# Side-chain changes at the interface of a minibinder and a bacterial globin

## The starting design

The starting design is a 64-residue helical minibinder that rests its first and third helices against a globin domain-containing protein from Gammaproteobacteria.

Target sequence: MSTITKTNLKRFQQSLRRISLKQGFYDTFYDHFIAQSDEIAAIFHARDMDQLKGKLKETLQMVEDALMGKPGVVLYLEMLGRIHTRLKVDQRHFEMWKYALLSTIERYDDEYDAEVKMAWEAAIETVVSLMYPESSMVGMAASQ

Starting binder sequence: PNLSAIILIYDILFEFLKIVKNNKGKSPKEIVKELEKAFDGVPEEIKKELKEELKEMIKFIEKQ

The predicted pose of the binder on its target:
């Protein structure tokens, strides 16, 4: 399943570079993410926001590295996926994270269109498939 | 599961990425020491949970 196309990889990379130059991108992301639930807001209330913004920036770079198949990043994602399965982590927070990210990209990418949106979705789906390499079986994706 | 524990696990796994990404000029033994030191402040129940992942991280580093 999901090897990202070269076209979508390029569109993802170009969009990532454009939004990385925008002041307020990371602040807006956390505002969107926190607004989705009191539980999320409580989690981040005690955290250092500059540290969190730095982590998001590094997370987006990690997405790019994963799309390029860098071995250390692939291992990290495989471990993360097994931990999600083992601990039965609720997928709602990931969906809220994804929504906040795509919404913020739409606001900040001056060249945003349906193809940019699809490139980001393809990038995220590729990361998810790296987390769960043995779950190409469709039934596992329907839980929670 | 407890969401605070899951966030701590994420922080620790992300530290592995940072250590591997910033490994220029370091021997595998030096990198493993950094990884083990990152686990020093981790509660024992979390270390137990991540026991197999820590083994995988060390194996990966030693094959570099």
């Amino acid at each position: 399943m999901s090897t990202i196309t070269k076209t979508n990889l390029k569109r993802f990379q170009q969009s990532l570079r454009r939004i990385s130059l925008k002041q307020g991108f990371y602040d807006t992301f956390y505002d969107h993410f926190i607004a989705q639930s009191d539980e999320i807001a409580a989690i981040f209330h005690a955290r250092d926001m500059d540290q969190l913004k730095g982590k998001l920036k590094e997370t987006l770079q990690m997405v790019e590295d994963a799309l390029m198949g860098k071995p250390g990043v692939v291992l990290y994602l495989e471990m993360l996926g097994r931990i999600h399965t083992r601990l039965k982590v609720d997928q709602r927070h990931f969906e809220m994270w994804k929504y906040a990210l795509l919404s913020t990209i739409e606001r900040y990418d001056d060249e945003y269109d349906a193809e940019v949106k699809m490139a980001w979705e393809a990038a995220i789906e590729t990361v998810v498939s790296l987390m769960y390499p043995e779950s190409s079986m469709v039934g596992m994706a329907a839980s929670q | 599961p407890n969401l605070s524990a899951i966030i701590l696990i994420y922080d620790i796994l992300f530290e592995f990425l940072k250590i591997v990404k910033n490994n220029k000029g370091k021997s595998p033994k030096e990198i493993v020491k950094e990884l083990e030191k990152a686990f020093d402040g981790v509660p024992e129940e979390i270390k137990k949970e991540l026991k197999e992942e820590l083994k995988e991280m060390i194996k990966f580093i030693e094959k570099q």

Along helix 1, the binder's Leu3 and Ile7 meet target Ile43, while Tyr10, Leu13 and Leu17 cover a largely nonpolar surface that includes target Met62, Tyr76, Leu80 and Ile83. Binder Asp11 pairs with target Arg47 and Lys55. On helix 3, Glu49, Glu53 and Glu56 face target Arg82 and Arg86, and Phe60 lies against target Pro71, Gly72 and Leu75.

All structures and outcomes here are computed predictions, not measurements. Each variant is made from, and compared with, the best design so far, called the incumbent. Residues belong to the binder unless marked as the target's.

## The nonpolar centre and its charged borders

With L17Y/M57L, predicted binding improves. Tyr17 lies against target Met62, Val73 and Tyr76, as the leucine did, and Leu57 keeps the contact with target Met79, which Leu13 now also reaches. The new side chains may fit the same surface more closely, although their contributions cannot be separated. Both changes are carried forward.

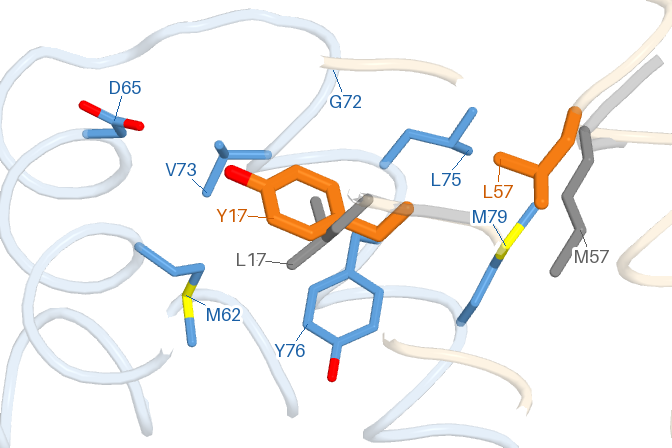
L17Y/M57L near target Met62, Val73, Tyr76 and Met79, with old side chains in gray, new ones in orange and target residues in blue. Only one of the repeated predictions is pictured each time, with dashes for its possible hydrogen bonds; some don't hold up in repeat predictions, and the text doesn't count them.

For the D11I/F14Y/K21D/E53Q variant, the modelled interface is far worse. No reliable pose emerges, so only the old contacts can be read. Asp11 paired with target Arg47 and Lys55, Lys21 with target Asp65, and Glu53 with target Arg86. Removing or reversing these binder charges plausibly spoils the electrostatic match.

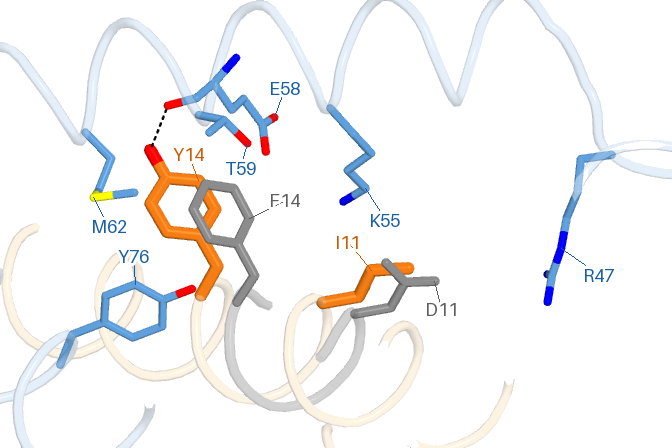
F14Y and D11I with target Arg47, Lys55, Glu58, Met62 and Tyr76.

Relative to the incumbent, D11Q/Y17H/E49Q/E56D is predicted to make a far poorer binder. Gln11 only grazes target Arg47, and Gln49 keeps a backbone hydrogen bond to target Arg86 but loses the salt bridge. The smaller His17 no longer reaches target Met62, while Asp56 still pairs with target Arg82 but leaves target Met79. Neutral amides appear to be poor substitutes for acids here, though lost packing may also matter.

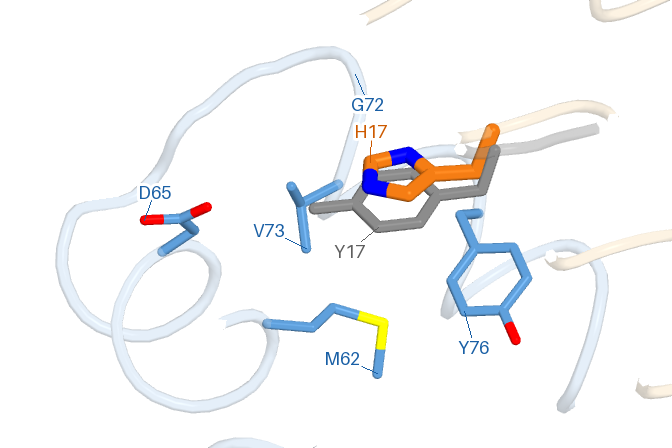
Y17H beside target Met62, Val73 and Tyr76.

E53P/E62K is much weaker than the incumbent in the prediction. Glu53 lay across target Met79 and Ile83 and paired with target Arg86, whereas proline only brushes that nonpolar patch. Position 62 has no consistent target contact in either form. Proline is the likelier cause, since it removes the charge and lacks the backbone amide hydrogen that supports a helix.

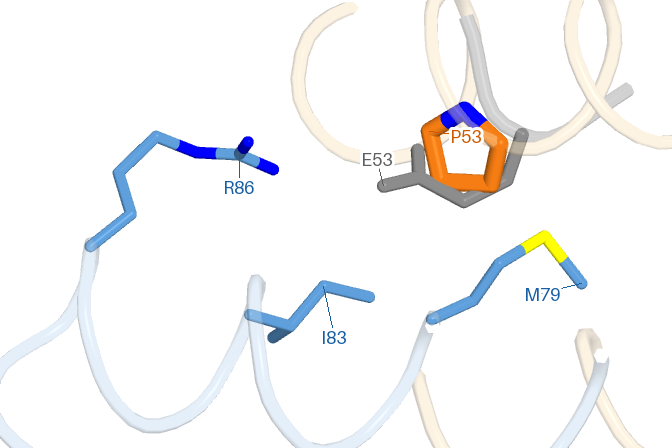
E53P with target Met79, Ile83 and Arg86.

The computed interaction between the target and the D11W/E15D/K21H/L57W variant suffers badly, and the binder cannot be placed with confidence. The changes remove the charged side chains that engaged target Arg47, Lys55 and Asp65. Tryptophan may also be too bulky where Leu57 met target Met79.

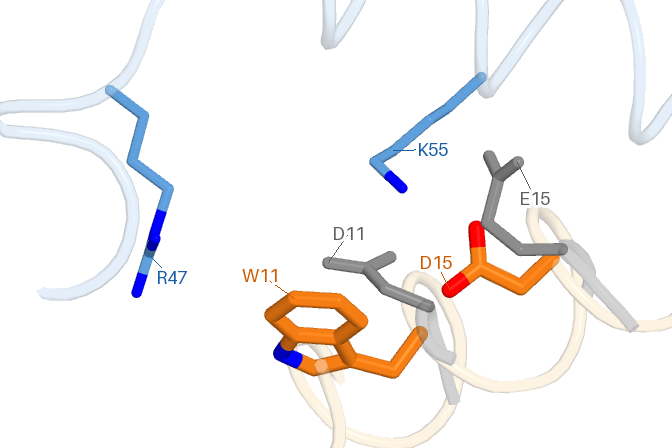
D11W and E15D near target Arg47 and Lys55.

Next to the incumbent, the P1S/I9W/L13M/Y17W variant is expected to bind far worse. Its pose is also uncertain. Ile9, Leu13 and Tyr17 already lay against target Ile83, Leu80, Tyr76 and their neighbours, so the tryptophans may crowd an occupied surface.

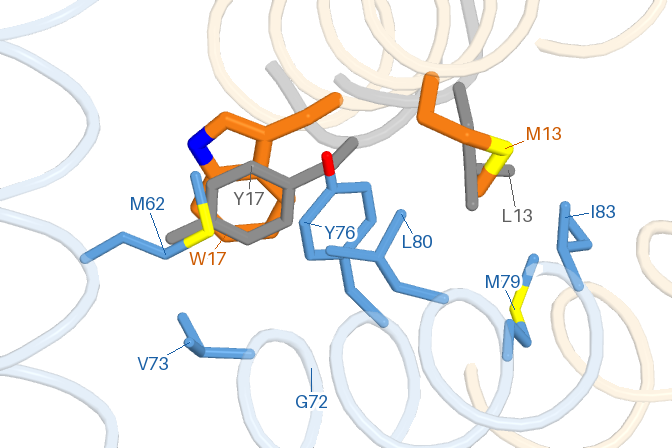
Y17W and L13M among target Met62, Val73, Tyr76, Met79 and Leu80.

With I9V/E15D, predicted binding weakens. Val9 retains target Ile83 and adds target Leu87, and position 15 remains at the fringe of target Lys55. Elsewhere, Phe14 loses its packing against target Met62, as does Lys18 against target Glu58. The contacts at the changed positions do not explain the decline, but the other losses suggest a small shift of helix 1.

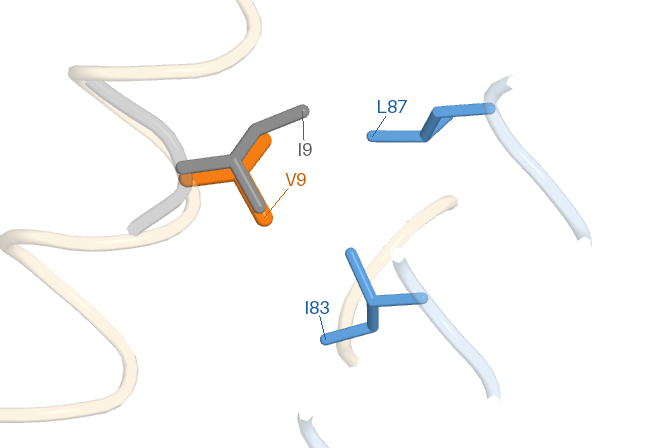
I9V beside target Ile83 and Leu87.

For the F14W/Y17W/K21N/F60L variant, modelled binding is far worse. Trp14 adds packing against target Lys55 and a hydrogen bond to target Glu58, while Trp17 trades target Met62 for target Gly72. Asn21 loses the salt bridge to target Asp65, Leu60 holds only target Leu75, and Glu56 separates from target Met79 and Arg82. The new contacts of the larger rings apparently cannot offset these losses.

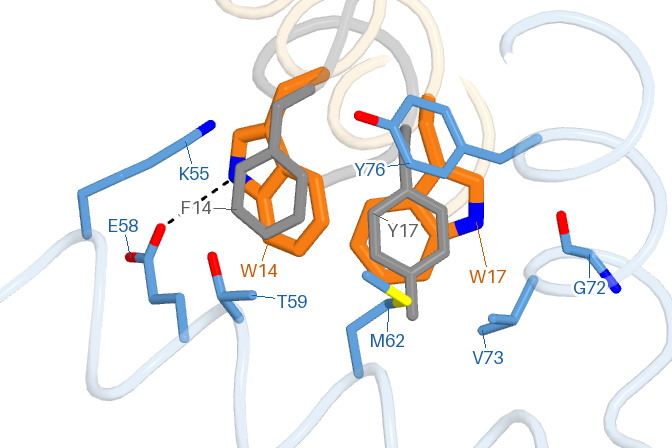
F14W and Y17W with target Lys55, Glu58, Met62, Val73 and Tyr76.

## Helix 3 and the surface around target Arg86

Relative to the incumbent, E49V/E53P gives a much poorer predicted binder. Val49 touches target Ile83 and Leu87, and Pro53 touches target Met79 and Ile83, but neither can pair with target Arg86 as the glutamates did. Leu13 and Phe14 also lose target Tyr76. Nonpolar contact seems not to replace the charge pairing, and proline may again distort the helix.

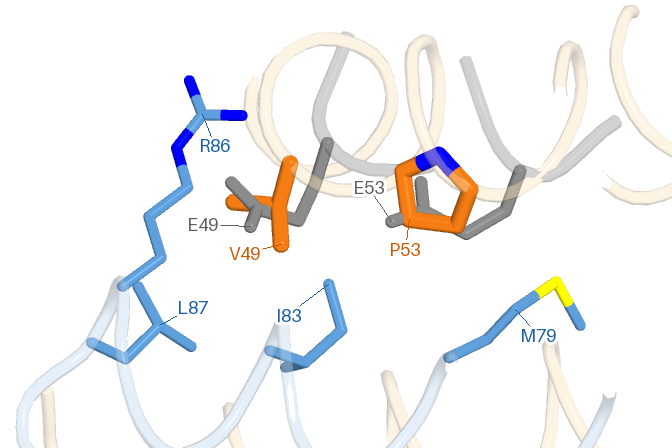
E49V/E53P facing target Met79, Ile83, Arg86 and Leu87.

Against the incumbent, K21Y/E49V is computed to be far weaker. Tyr21 exchanges the salt bridge with target Asp65 for a hydrogen bond to target Lys70 and contact with target Val73. Val49 preserves the backbone hydrogen bond to target Arg86 without the ionic pairing. This variant introduces no proline, which strengthens the inference that the salt bridges themselves matter.

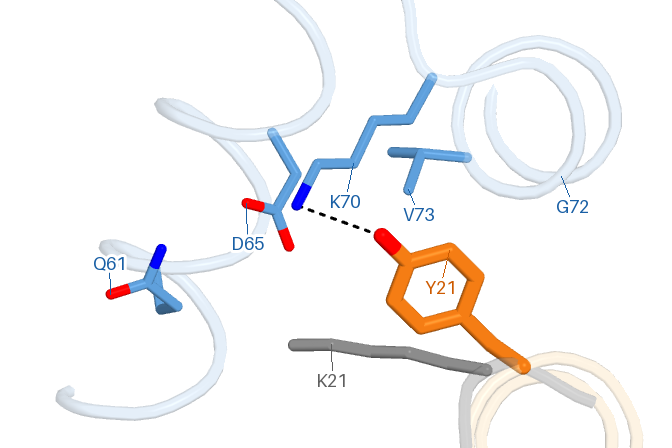
K21Y near target Asp65, Lys70 and Val73.

The predicted interaction between the target and the L3A/E49I variant suffers greatly. Alanine is too short to maintain the contacts of Leu3 with target Glu39, Ile43 and His93, and Ile49 retains only the backbone hydrogen bond to target Arg86. Phe14 and Tyr17 also lose some packing, suggesting that the disturbance spreads to the centre.

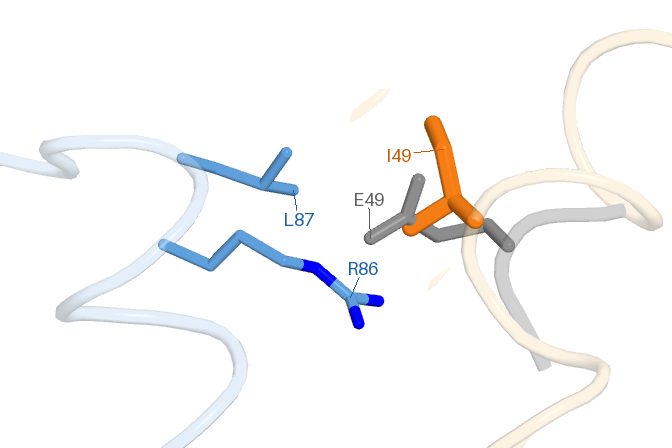
E49I beside target Arg86 and Leu87.

Next to the incumbent, the F14M/K21S/E49R/E53D variant is predicted to bind much worse, and it has no dependable pose. Arg49 puts a positive charge where an acid faced target Arg86, and Ser21 cannot form a salt bridge with target Asp65. Met14 also gives up the ring that lay against target Glu58, Met62 and Tyr76. Any of these could contribute, as could the shorter reach of Asp53.

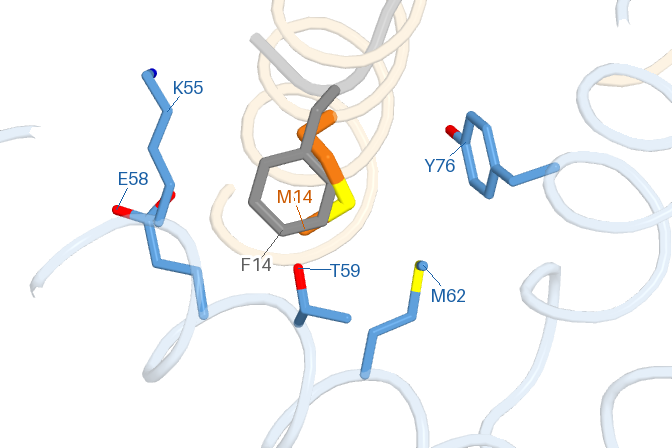
F14M with target Glu58, Met62 and Tyr76.

## The binding face of helix 1

With L3Y/E15Q/K18N/F60L, modelled binding weakens sharply, and the new contacts cannot be assigned. Tyrosine may fit poorly where Leu3 met target Glu39, Ile43 and His93. The variant also removes the Lys18 charge that paired with target Glu58, and the Phe60 ring that covered target Pro71, Gly72 and Leu75.

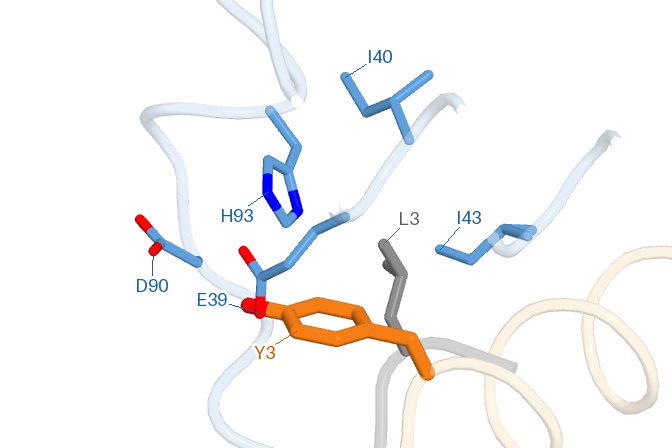
L3Y near target Glu39, Ile43 and His93.

For the I7V/F14S/E15I/E49R variant, the predicted interface is far worse and its geometry unresolved. Small, polar serine is unlikely to cover target Met62 and Tyr76 as Phe14 did, and Arg49 may be repelled by target Arg86. With such drastic companions, little can be concluded about I7V or E15I.

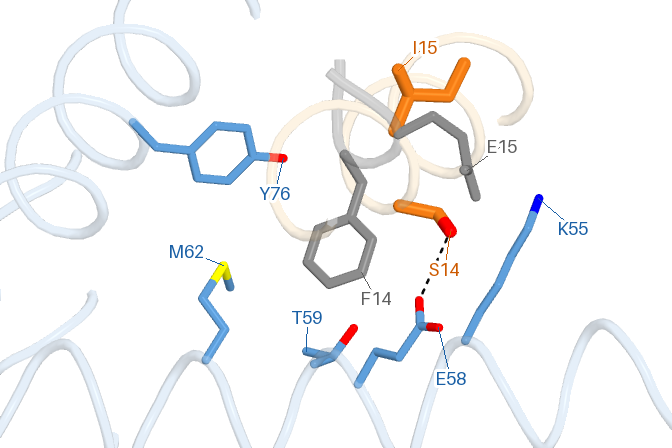
F14S and E15I with target Lys55, Glu58, Met62 and Tyr76.

Relative to the incumbent, Y10M/L13Y/F14Y/L57M is expected to make a far poorer binder. Met10 keeps target His84 but loses target Leu80, Tyr13 adds target Ile83, and Met57 stays on target Met79. Tyr14 forms a hydrogen bond to target Glu58 while leaving target Met62 and Tyr76. Its hydroxyl may draw the ring off the nonpolar surface, or the bulkier Tyr13 may displace it.

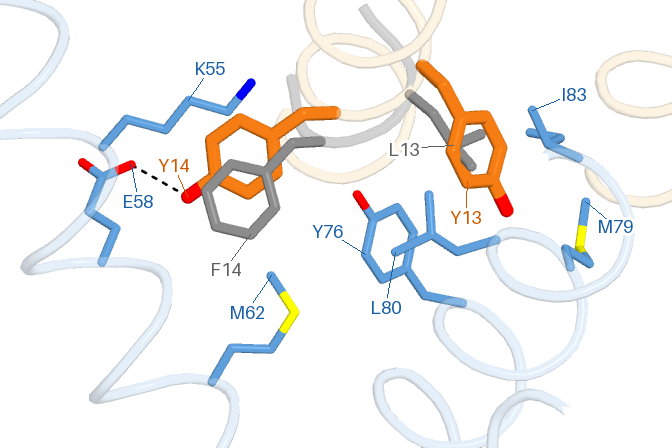
L13Y and F14Y among target Glu58, Met62, Tyr76, Met79, Leu80 and Ile83.

I7V/Y10L/F16L/K18M is stronger than the incumbent in the prediction. Val7 maintains contact with target Ile43, and Leu10 keeps target His84 while releasing target Leu80. Position 16 has no persistent target contact in either design. Met18 still lies against target Glu58, whose salt bridge passes from Lys18 to Lys21. Ile9 gains target Leu87 and Leu13 gains target Ile83, although Phe14 loses target Tyr76. Smaller nonpolar side chains may let helix 1 settle more favorably, but no single change can be credited. All four are carried forward in the new incumbent.

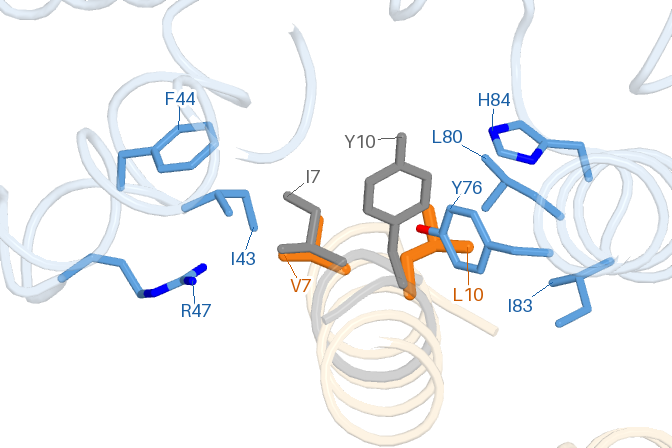
Y10L and I7V near target Ile43, Phe44, Leu80 and His84.

## The surface around target Met79 and Arg82

The modelled interaction between the target and the L10D/E53N/E56K/E62K variant suffers severely. Asp10 forms a hydrogen bond to target His84 but brings a charge into largely nonpolar surroundings. Asn53 bonds to target Arg82 in place of the salt bridge with target Arg86, and Lys56 sets a positive charge beside target Arg82. The new hydrogen bonds probably cannot repay the lost attraction and added repulsion.

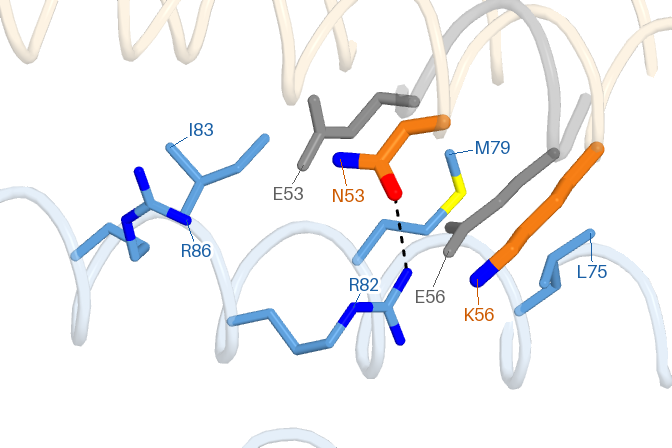
E53N and E56K facing target Met79, Arg82 and Arg86.

Next to the incumbent, the L13A/E53N/L57Y/F60I variant is computed to bind far worse, with no trustworthy placement on the target. Leu13 reached target Tyr76, Met79, Leu80 and Ile83, so alanine would probably leave a central gap. The variant also lacks the Glu53 charge and the Phe60 ring, and enlarges the side chain facing target Met79. The incumbent is retained.

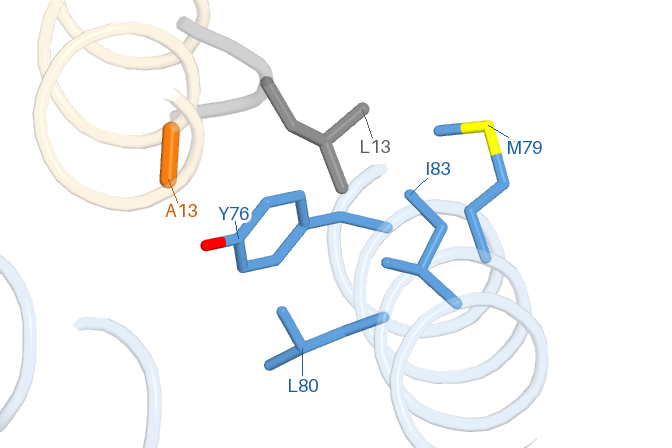
L13A with target Tyr76, Met79, Leu80 and Ile83, the variant overlaid on the incumbent's pose.

## The complete interface

The best design overall carries I7V/Y10L/F16L/L17Y/K18M/M57L. It is predicted to bind better than the starting design, and its interface is modelled with confidence.

Final binder sequence: PNLSAIVLILDILFELYMIVKNNKGKSPKEIVKELEKAFDGVPEEIKKELKEELKELIKFIEKQ

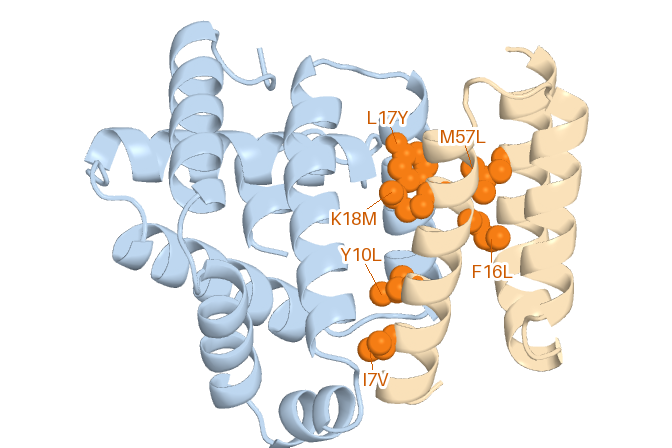
The whole final complex, with the target in pale blue, the binder in pale orange and side chains that differ from the start as orange spheres.

Because every variant combines changes, the preferences at individual positions are inferences. On helix 1, the predictions favor moderately sized aliphatic side chains: Leu3 and Val7 at target Ile43, Ile9 at target Leu87, Leu10 at target His84, and Leu13 among target Tyr76, Met79, Leu80 and Ile83. Leu57 extends this packing from helix 3. Aromatic rings are favored at Phe14 and Tyr17, around target Met62, and at Phe60, over target Pro71, Gly72 and Leu75.

Around that centre, the predictions favor complementary charge. This means acids at position 11 for target Arg47 and Lys55, at positions 49 and 53 for target Arg86, and at position 56 for target Arg82, together with a lysine at position 21 for target Glu58 and Asp65. The charge at position 18 appears dispensable when Lys21 takes over its partner.

The predictions disfavor designs that neutralize or reverse the other paired charges, put proline in helix 3, introduce tryptophan into the occupied centre, or cut Leu3, Leu13 or Phe14 down to a small residue. They favor modest adjustments of packing that leave the target's charged residues paired.